A nanobody against the ribosomal protein bS18 alanine N-acetyltransferase

A surface that mixes nonpolar and charged groups poses a double problem: a binder must cover the hydrocarbon while giving a partner to each polar group that it takes out of water. The site studied here, on the [ribosomal protein bS18]-alanine N-acetyltransferase of Gammaproteobacteria, presented such a mixture across its strands, loops and helical surface. All structures and binding outcomes here were model predictions, and experiments might show otherwise.

Target sequence: MLTDPDFLPLRPMTEADLAAIMAIEARAFPFPWTARIFADCLKHHYSCWIYEENGVLTGYAAMMFVMDEMHLLNICIDPERQGKGLGSRLLSTLERIARAANATMCFLEVRQSNFSAIRLYLNTGFNEIGVRKGYYPALVGREDAIVMAKTLL

Starting nanobody, 121 residues: EVQLVESGGGLVQPGGSLRLSCAASGFTVGNVFMAWYRQAPGKGRELVAGISSTDITYYADSVKGRFTISRDNAKNTLYLQMNSLRPEDTAVYYCAALVKEGDNSPPIWHWGQGTLVTVSS

The two are predicted to dock like this:
Amino acid sequence: MLTDPDFLPLRPMTEADLAAIMAIEARAFPFPWTARIFADCLKHHYSCWIYEENGVLTGYAAMMFVMDEMHLLNICIDPERQGKGLGSRLLSTLERIARAANATMCFLEVRQSNFSAIRLYLNTGFNEIGVRKGYYPALVGREDAIVMAKTLL
Amino acid sequence: EVQLVESGGGLVQPGGSLRLSCAASGFTVGNVFMAWYRQAPGKGRELVAGISSTDITYYADSVKGRFTISRDNAKNTLYLQMNSLRPEDTAVYYCAALVKEGDNSPPIWHWGQGTLVTVSS
């Protein structure tokens, strides 16, 4: 059985994408990023990408590089278009971009309560390496982050 | 408010040692990527050493085996132990941290004001 990683055609994110991103981001996350946060990623020249299907923005991601580490900052597939492995395909494509940039490790933080994302990351080869207490805002108090990492290869 | 304050620089003879400290406030040192950069006169700022939030350490080739980056989470302080110092290590040394300054902001680099190290001979 061929397990060839599926990749997605990605294009660089621009400020012109922010309105469409925010329409998805607001529906996708309980504590969404703001448009200013995405704009700041562009201003700081972080690696930010768009996935479109038939001209319709369907997914996006932001990552940054520190030495040989890729840090995944945000990744999203439109909840109304999820399924069909788009999340794992987007992640695999980001990993290919990171390898081309000479990264040897990927790191991310994820809400402890985000079981589906944690499952996706585990299934794609990430491992839990730590916990950041009170890292995320929550409706009451704060929520811990699971820190996960993956060696690229 | 993120602040980084370096100390421990000074004049030292070749072959000597110094320990730089970076006192941090506004974030927890153990939760972020931190680094030491340096800038020699007339040169650009270059990475010297880094330490990830998971304690993976990074060193420039020019300092590997001589310098050691570490941190003390209880004191919220980053360190650079510099041994076998050479005249080419003369520079202003900067503490840097990749910090997420709000609940919903991306991480960005924050810098201290620097501490001068002079290796004279």

At the start, the binder's CDR1 and CDR2 lay against target V66, M67, E69, I129 and R132, while CDR3 reached from the helix bearing target I37 and H44 to loop residues P137 and R142. Each variant was made from, and compared with, the best design so far, called the reference.

1. The N104D variant outperformed the starting design in predicted binding and became the reference. In CDR3, the asparagine had only grazed target I37, and the aspartate grazed both I37 and R36. A negative charge near that arginine may have helped, although no salt bridge formed.

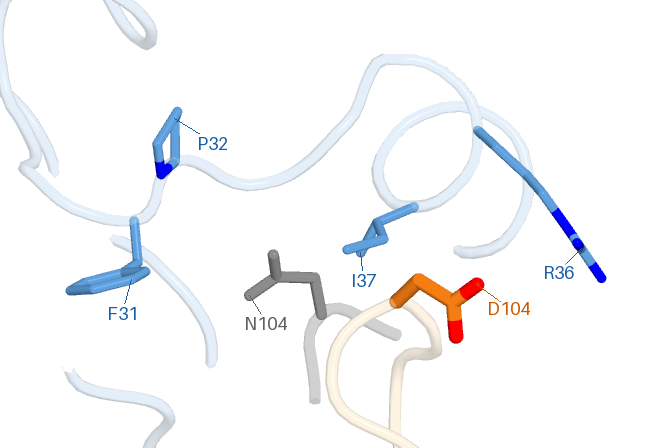
Binder substitution N104D, with the old side chain in gray, the new one in orange, and target F31, P32, R36 and I37 in blue. Each close-up shows one of several predicted models, with close polar atoms joined by dashes; the text counts only contacts that most of the models share.

2. The binder with D104E was predicted to underperform the reference, so aspartate stayed. The longer glutamate left target R36 and I37 for P137 and a backbone hydrogen bond with W33, while binder P106 lost contact with target D40. Since the charge was unchanged, its placement probably mattered.

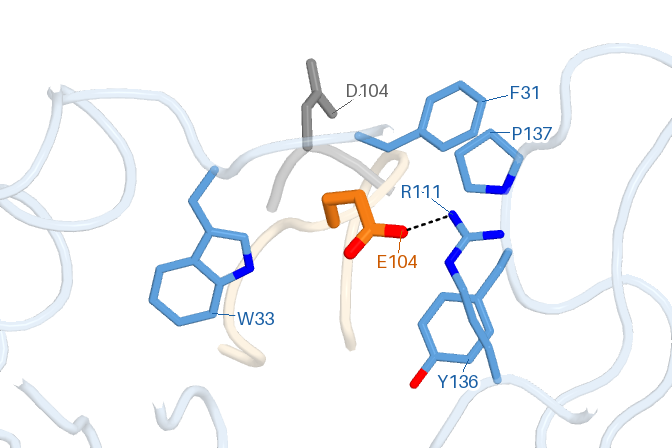
D104E near target F31, W33, R111, Y136 and P137, with the old binder laid onto the new pose.

3. With P107D and I108H together, modelled binding was far looser, and both were set aside. Binder P107 had rested on target L73 and made a backbone hydrogen bond to Y46, while binder I108 lay against target H44. The variant could not be placed reliably. Polar groups may have suited these packing positions poorly, but their effects were not separated.

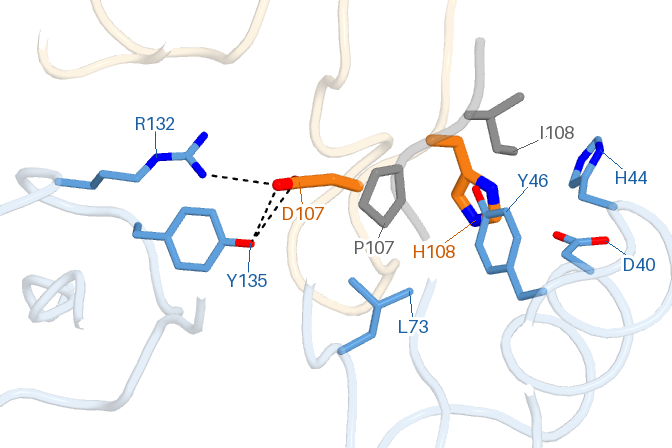
P107D and I108H with target D40, H44, Y46 and L73.

4. The I108L variant's predicted binding surpassed that of the reference, and leucine was carried forward. Both isomers lay against target H44, but binder K100 now met target Y135, and binder D104 formed a salt bridge with target R36. Moving the side-chain branch away from the backbone may have let CDR3 settle more favorably.

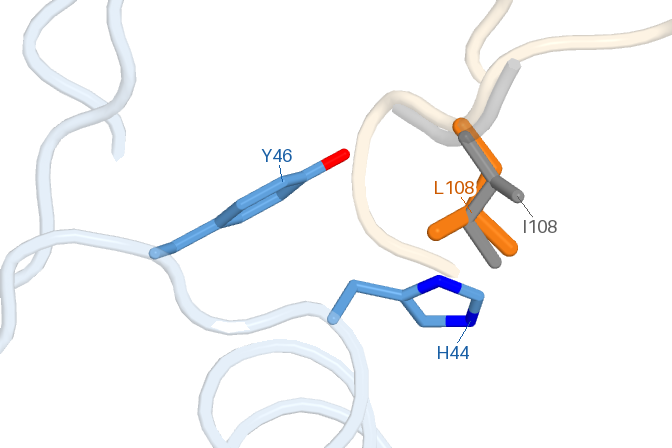
I108L beside target H44 and Y46.

5. The binder with Y58W and S105Y fell far below the reference in computed binding and was dropped. In CDR2, Y58 had covered target M67 and hydrogen-bonded to D68 and E69, whereas binder S105 had only brushed target I37. No dependable complex emerged, so either the lost hydroxyl at 58 or the added bulk could have been responsible.

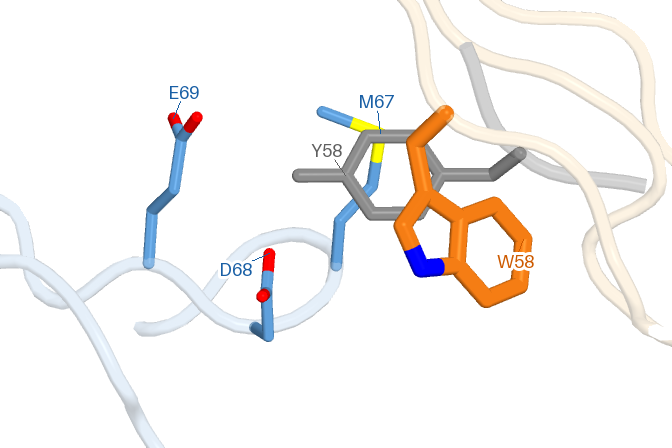
Y58W beside target M67, D68 and E69.

6. With F33P and P106I, the binder was predicted to hold the target more tightly, and it became the reference. In CDR1, F33 had touched target V66, M67 and E69; proline kept V66 and added H71. At binder position 106, isoleucine kept target D40 and C41 and exchanged I37 for H44 and Y46. Binder G30 gained a backbone hydrogen bond to target R132, and binder N31 settled on target F107 and V147. The gains apparently outweighed the losses, which included the link from binder Y58 to target E69 and the salt bridge of binder D104. This variant alone could not divide the credit.

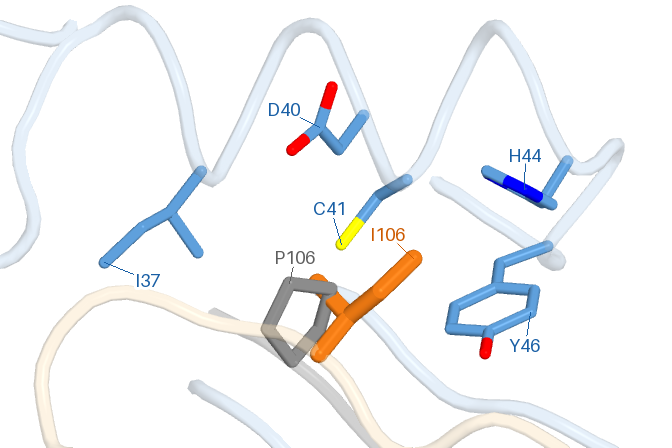
P106I among target I37, D40, C41, H44 and Y46.

7. The D104N variant's modelled binding paralleled that of the reference, which kept aspartate. The aspartate had skimmed target T34 and I37, and the restored asparagine rested on I37. The earlier advantage of the charge therefore seemed to depend on the surrounding interface.

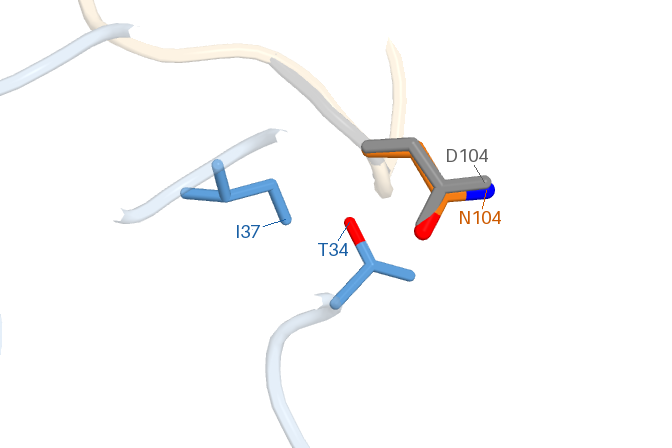
D104N beside target T34 and I37.

8. The binder with G30W roughly matched the reference in predicted affinity, and glycine stayed. Tryptophan preserved the backbone hydrogen bond to target R132 and spread over G130, V131, R132 and V147, but binder N31 lost its own contact with V147. The larger contact surface brought no evident net benefit.

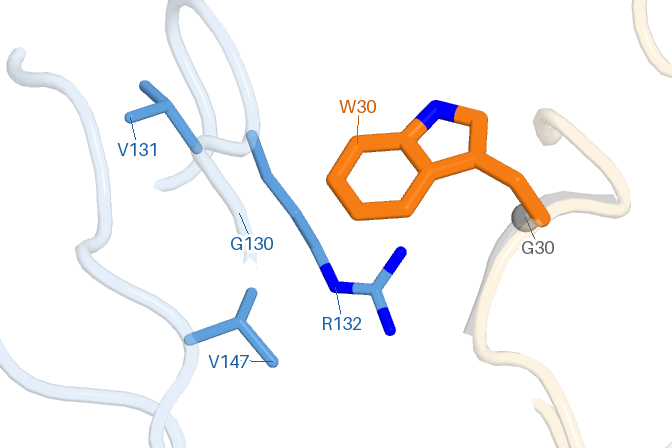
G30W with target G130, V131, R132 and V147.

9. With N31D and T54Y, computed binding was far weaker, and neither was kept. Aspartate retained the backbone hydrogen bond from binder position 31 to target R132 but left F107 and V147. Binder T54 had hydrogen-bonded to target E69 and touched M105; tyrosine lay instead on F107, I129 and V147. The new packing apparently failed to repay these losses, although either substitution could have dominated.

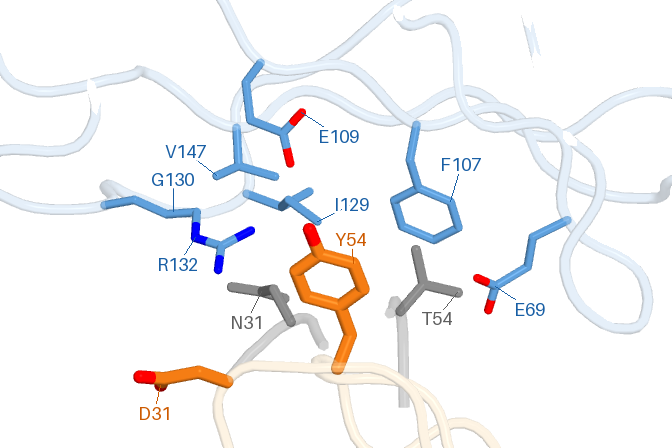
T54Y and N31D with target E69, F107, I129, R132 and V147.

10. The P33N variant's predicted binding fell far short of the reference, so proline remained. Asparagine kept target V66 and gained a hydrogen bond to E69 but lost H71. Binder G30 and N31 also lost their backbone hydrogen bonds to target R132, suggesting that the constrained proline ring had helped hold CDR1 in position.

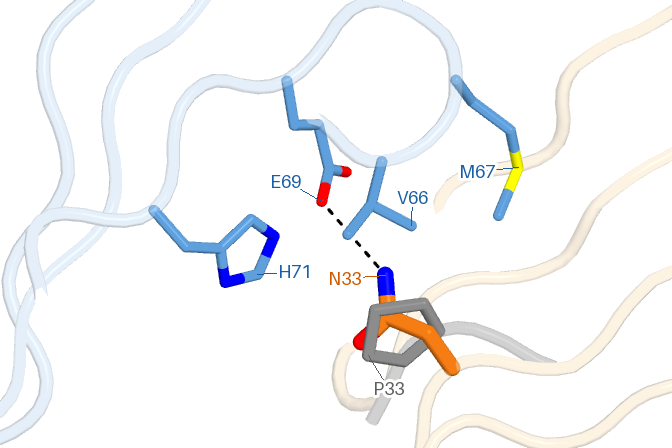
P33N among target V66, M67, E69 and H71.

11. The binder with N31S and K100W was expected to bind far less well than the reference and was set aside. Binder N31 had engaged target F107, V147 and R132, whereas serine scarcely reached R132. Tryptophan kept the lysine's contact with target Y135 and added R132, while binder G30 lost its bond to that arginine. A loosened CDR1 was a plausible cause, to which either substitution might have contributed.

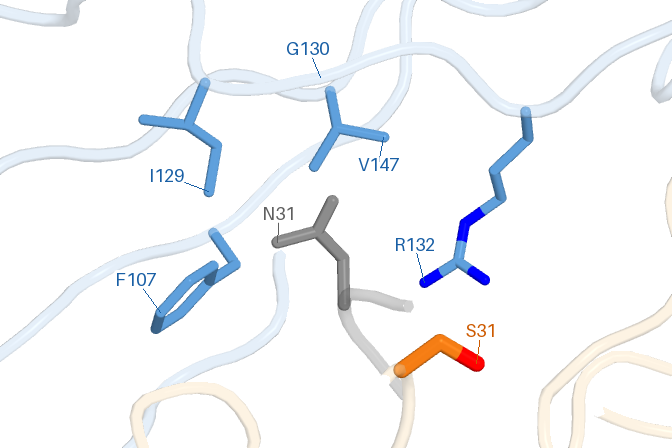
N31S with target F107, I129, G130, R132 and V147.

12. With S53R and D103K, modelled binding was much looser, and the reference stood. Arginine gained a salt bridge to target E109 but gave up the serine's side-chain hydrogen bond to E69. Lysine stayed on target P137 and reached Y136 and the backbone of F31, but the aspartate's salt bridge with target R142 was gone. CDR1 also lost its backbone bonds to target R132, so the charge reversal could not be blamed alone.

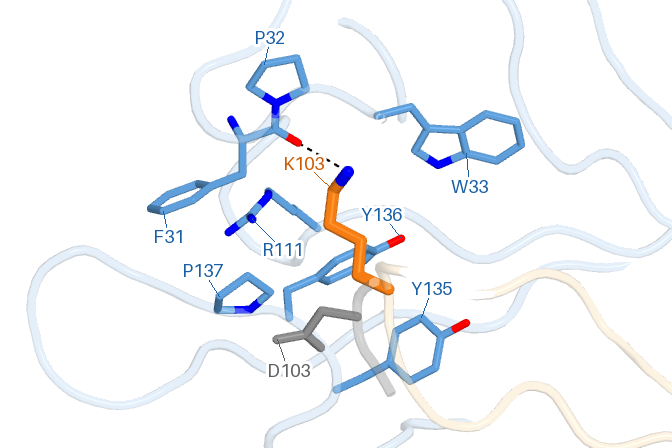
D103K near target F31, R111, Y135, Y136 and P137.

13. The S53N and T54L variant greatly underperformed the reference in predicted binding and was dropped. The original serine and threonine had both hydrogen-bonded to target E69. Asparagine found no lasting partner, and leucine moved onto target F107 and I129. Binder Y58 regained a bond to E69, but this seemed a poor replacement for small hydroxyl residues gathered around the carboxylate.

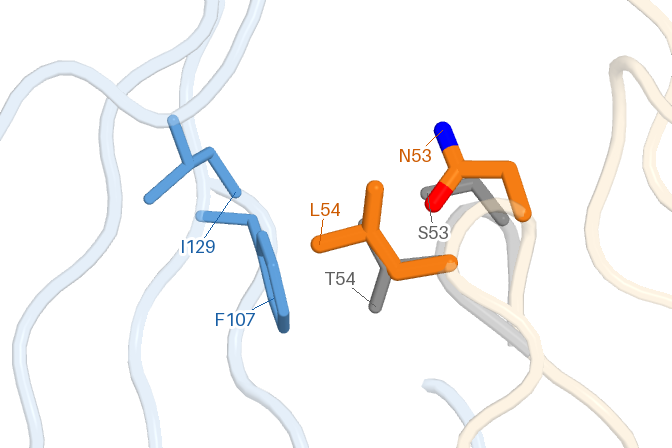
T54L and S53N near target F107 and I129, with the old binder laid onto the new pose.

14. The binder with P107W trailed far behind the reference in computed affinity, and proline was retained. Tryptophan preserved the backbone hydrogen bond to target Y46 and the contact with M64, but lost L73. Contacts of binder G30 and N31 disappeared too, suggesting that the bulky ring had shifted the seating of the nanobody.

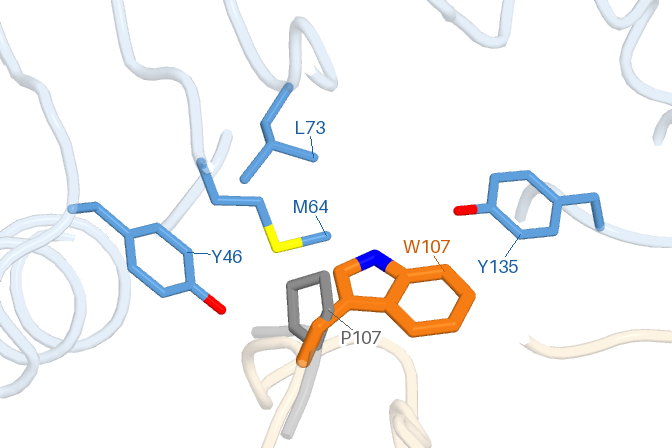
P107W among target Y46, M64, L73 and Y135.

15. With S52R and D103M, the binder was predicted to hold the target far more loosely, and neither was adopted. Binder S52 had hydrogen-bonded to target E69, and binder D103 had paired with target R142. Both interactions were plausibly disrupted, but the modelled complex was too uncertain to show new contacts.

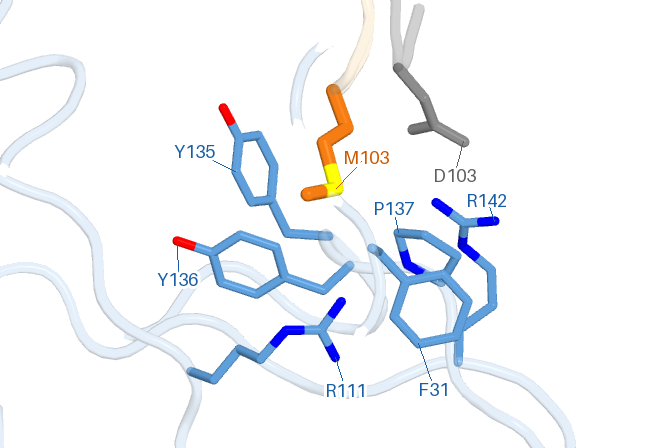
D103M near target Y135, Y136, P137 and R142.

16. The P33F and L108Q variant's expected binding lay far below that of the reference, which was unchanged. Phenylalanine returned to target M67 and E69 at the expense of H71, and the contacts that binder G30 and N31 had gained in variant 6 vanished. Glutamine replaced the leucine's packing against target H44 with a hydrogen bond. The result fitted a shaping role for proline, though glutamine may have added to the loss.

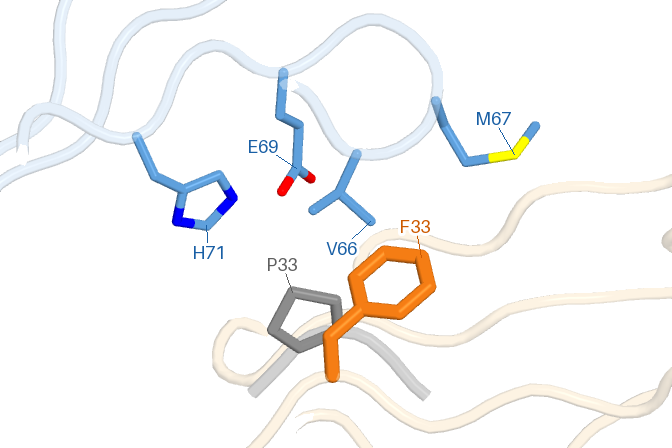
P33F among target V66, M67, E69 and H71.

17. The binder with I106P was predicted to bind about as well as the reference, which kept isoleucine. Proline retained target D40 and C41 and traded H44 and Y46 for I37, while binder D104 recovered its salt bridge to target R36. Because this reversal made little difference, F33P appeared to be the main source of the gain in variant 6.

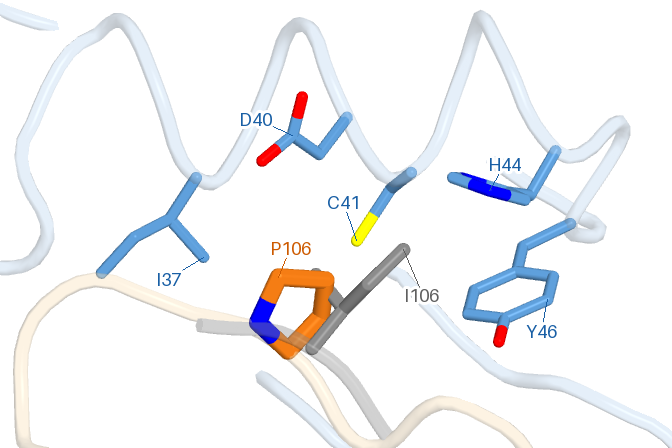
I106P among target I37, D40, C41, H44 and Y46.

18. With S52K, computed binding was far weaker, and serine stayed. Lysine formed a salt bridge with target D68 and still touched E69, but the serine's hydrogen bond to E69 was lost, as was the backbone bond from binder T54. Binder N31 also left target F107 and V147. A complementary charge on a long side chain apparently could not replace the close fit of a small hydroxyl group.

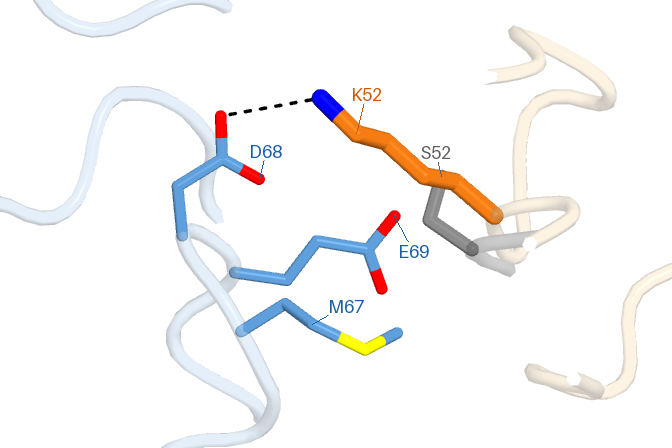
S52K beside target M67, D68 and E69.

The best design overall was variant 6, which carried F33P, N104D, P106I and I108L. Its predicted binding was far better than that of the start, and its interface was modelled with confidence.

Final sequence: EVQLVESGGGLVQPGGSLRLSCAASGFTVGNVPMAWYRQAPGKGRELVAGISSTDITYYADSVKGRFTISRDNAKNTLYLQMNSLRPEDTAVYYCAALVKEGDDSIPLWHWGQGTLVTVSS

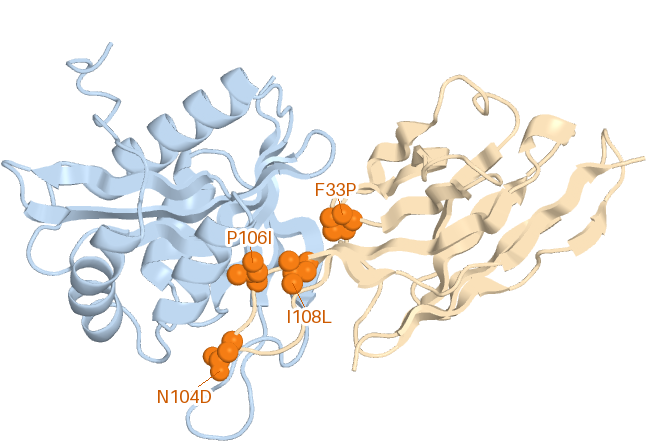
The whole final complex, with the target in pale blue, the binder in pale orange, and side chains that differ from the start as orange spheres.

The predictions favored a binder that surrounded target E69 with small hydroxyl residues, S52, S53 and T54 of CDR2. In CDR1 they favored proline at 33 against target V66 and H71, asparagine at 31 against target F107 and V147, and backbone hydrogen bonds to target R132. In CDR3 they favored proline at 107 on target Y46, M64 and L73, and leucine at 108 on target H44. Binder D103, paired with target R142, and binder Y58, on target M67, also seemed worth keeping, although neither was changed alone. Binder L98 and W109 supplied nonpolar cover around target V66 but were never varied.

There was latitude at binder position 30 for glycine or tryptophan, at 106 for isoleucine or proline, and, in the final setting, at 104 for aspartate or asparagine. The predictions disfavored glutamate at 104, replacement of the prolines at 33 and 107, and variants with larger side chains at 52 to 54. A new salt bridge or hydrogen bond was a poor bargain when it came with the loss of the CDR1 contacts or of the bonds around target E69.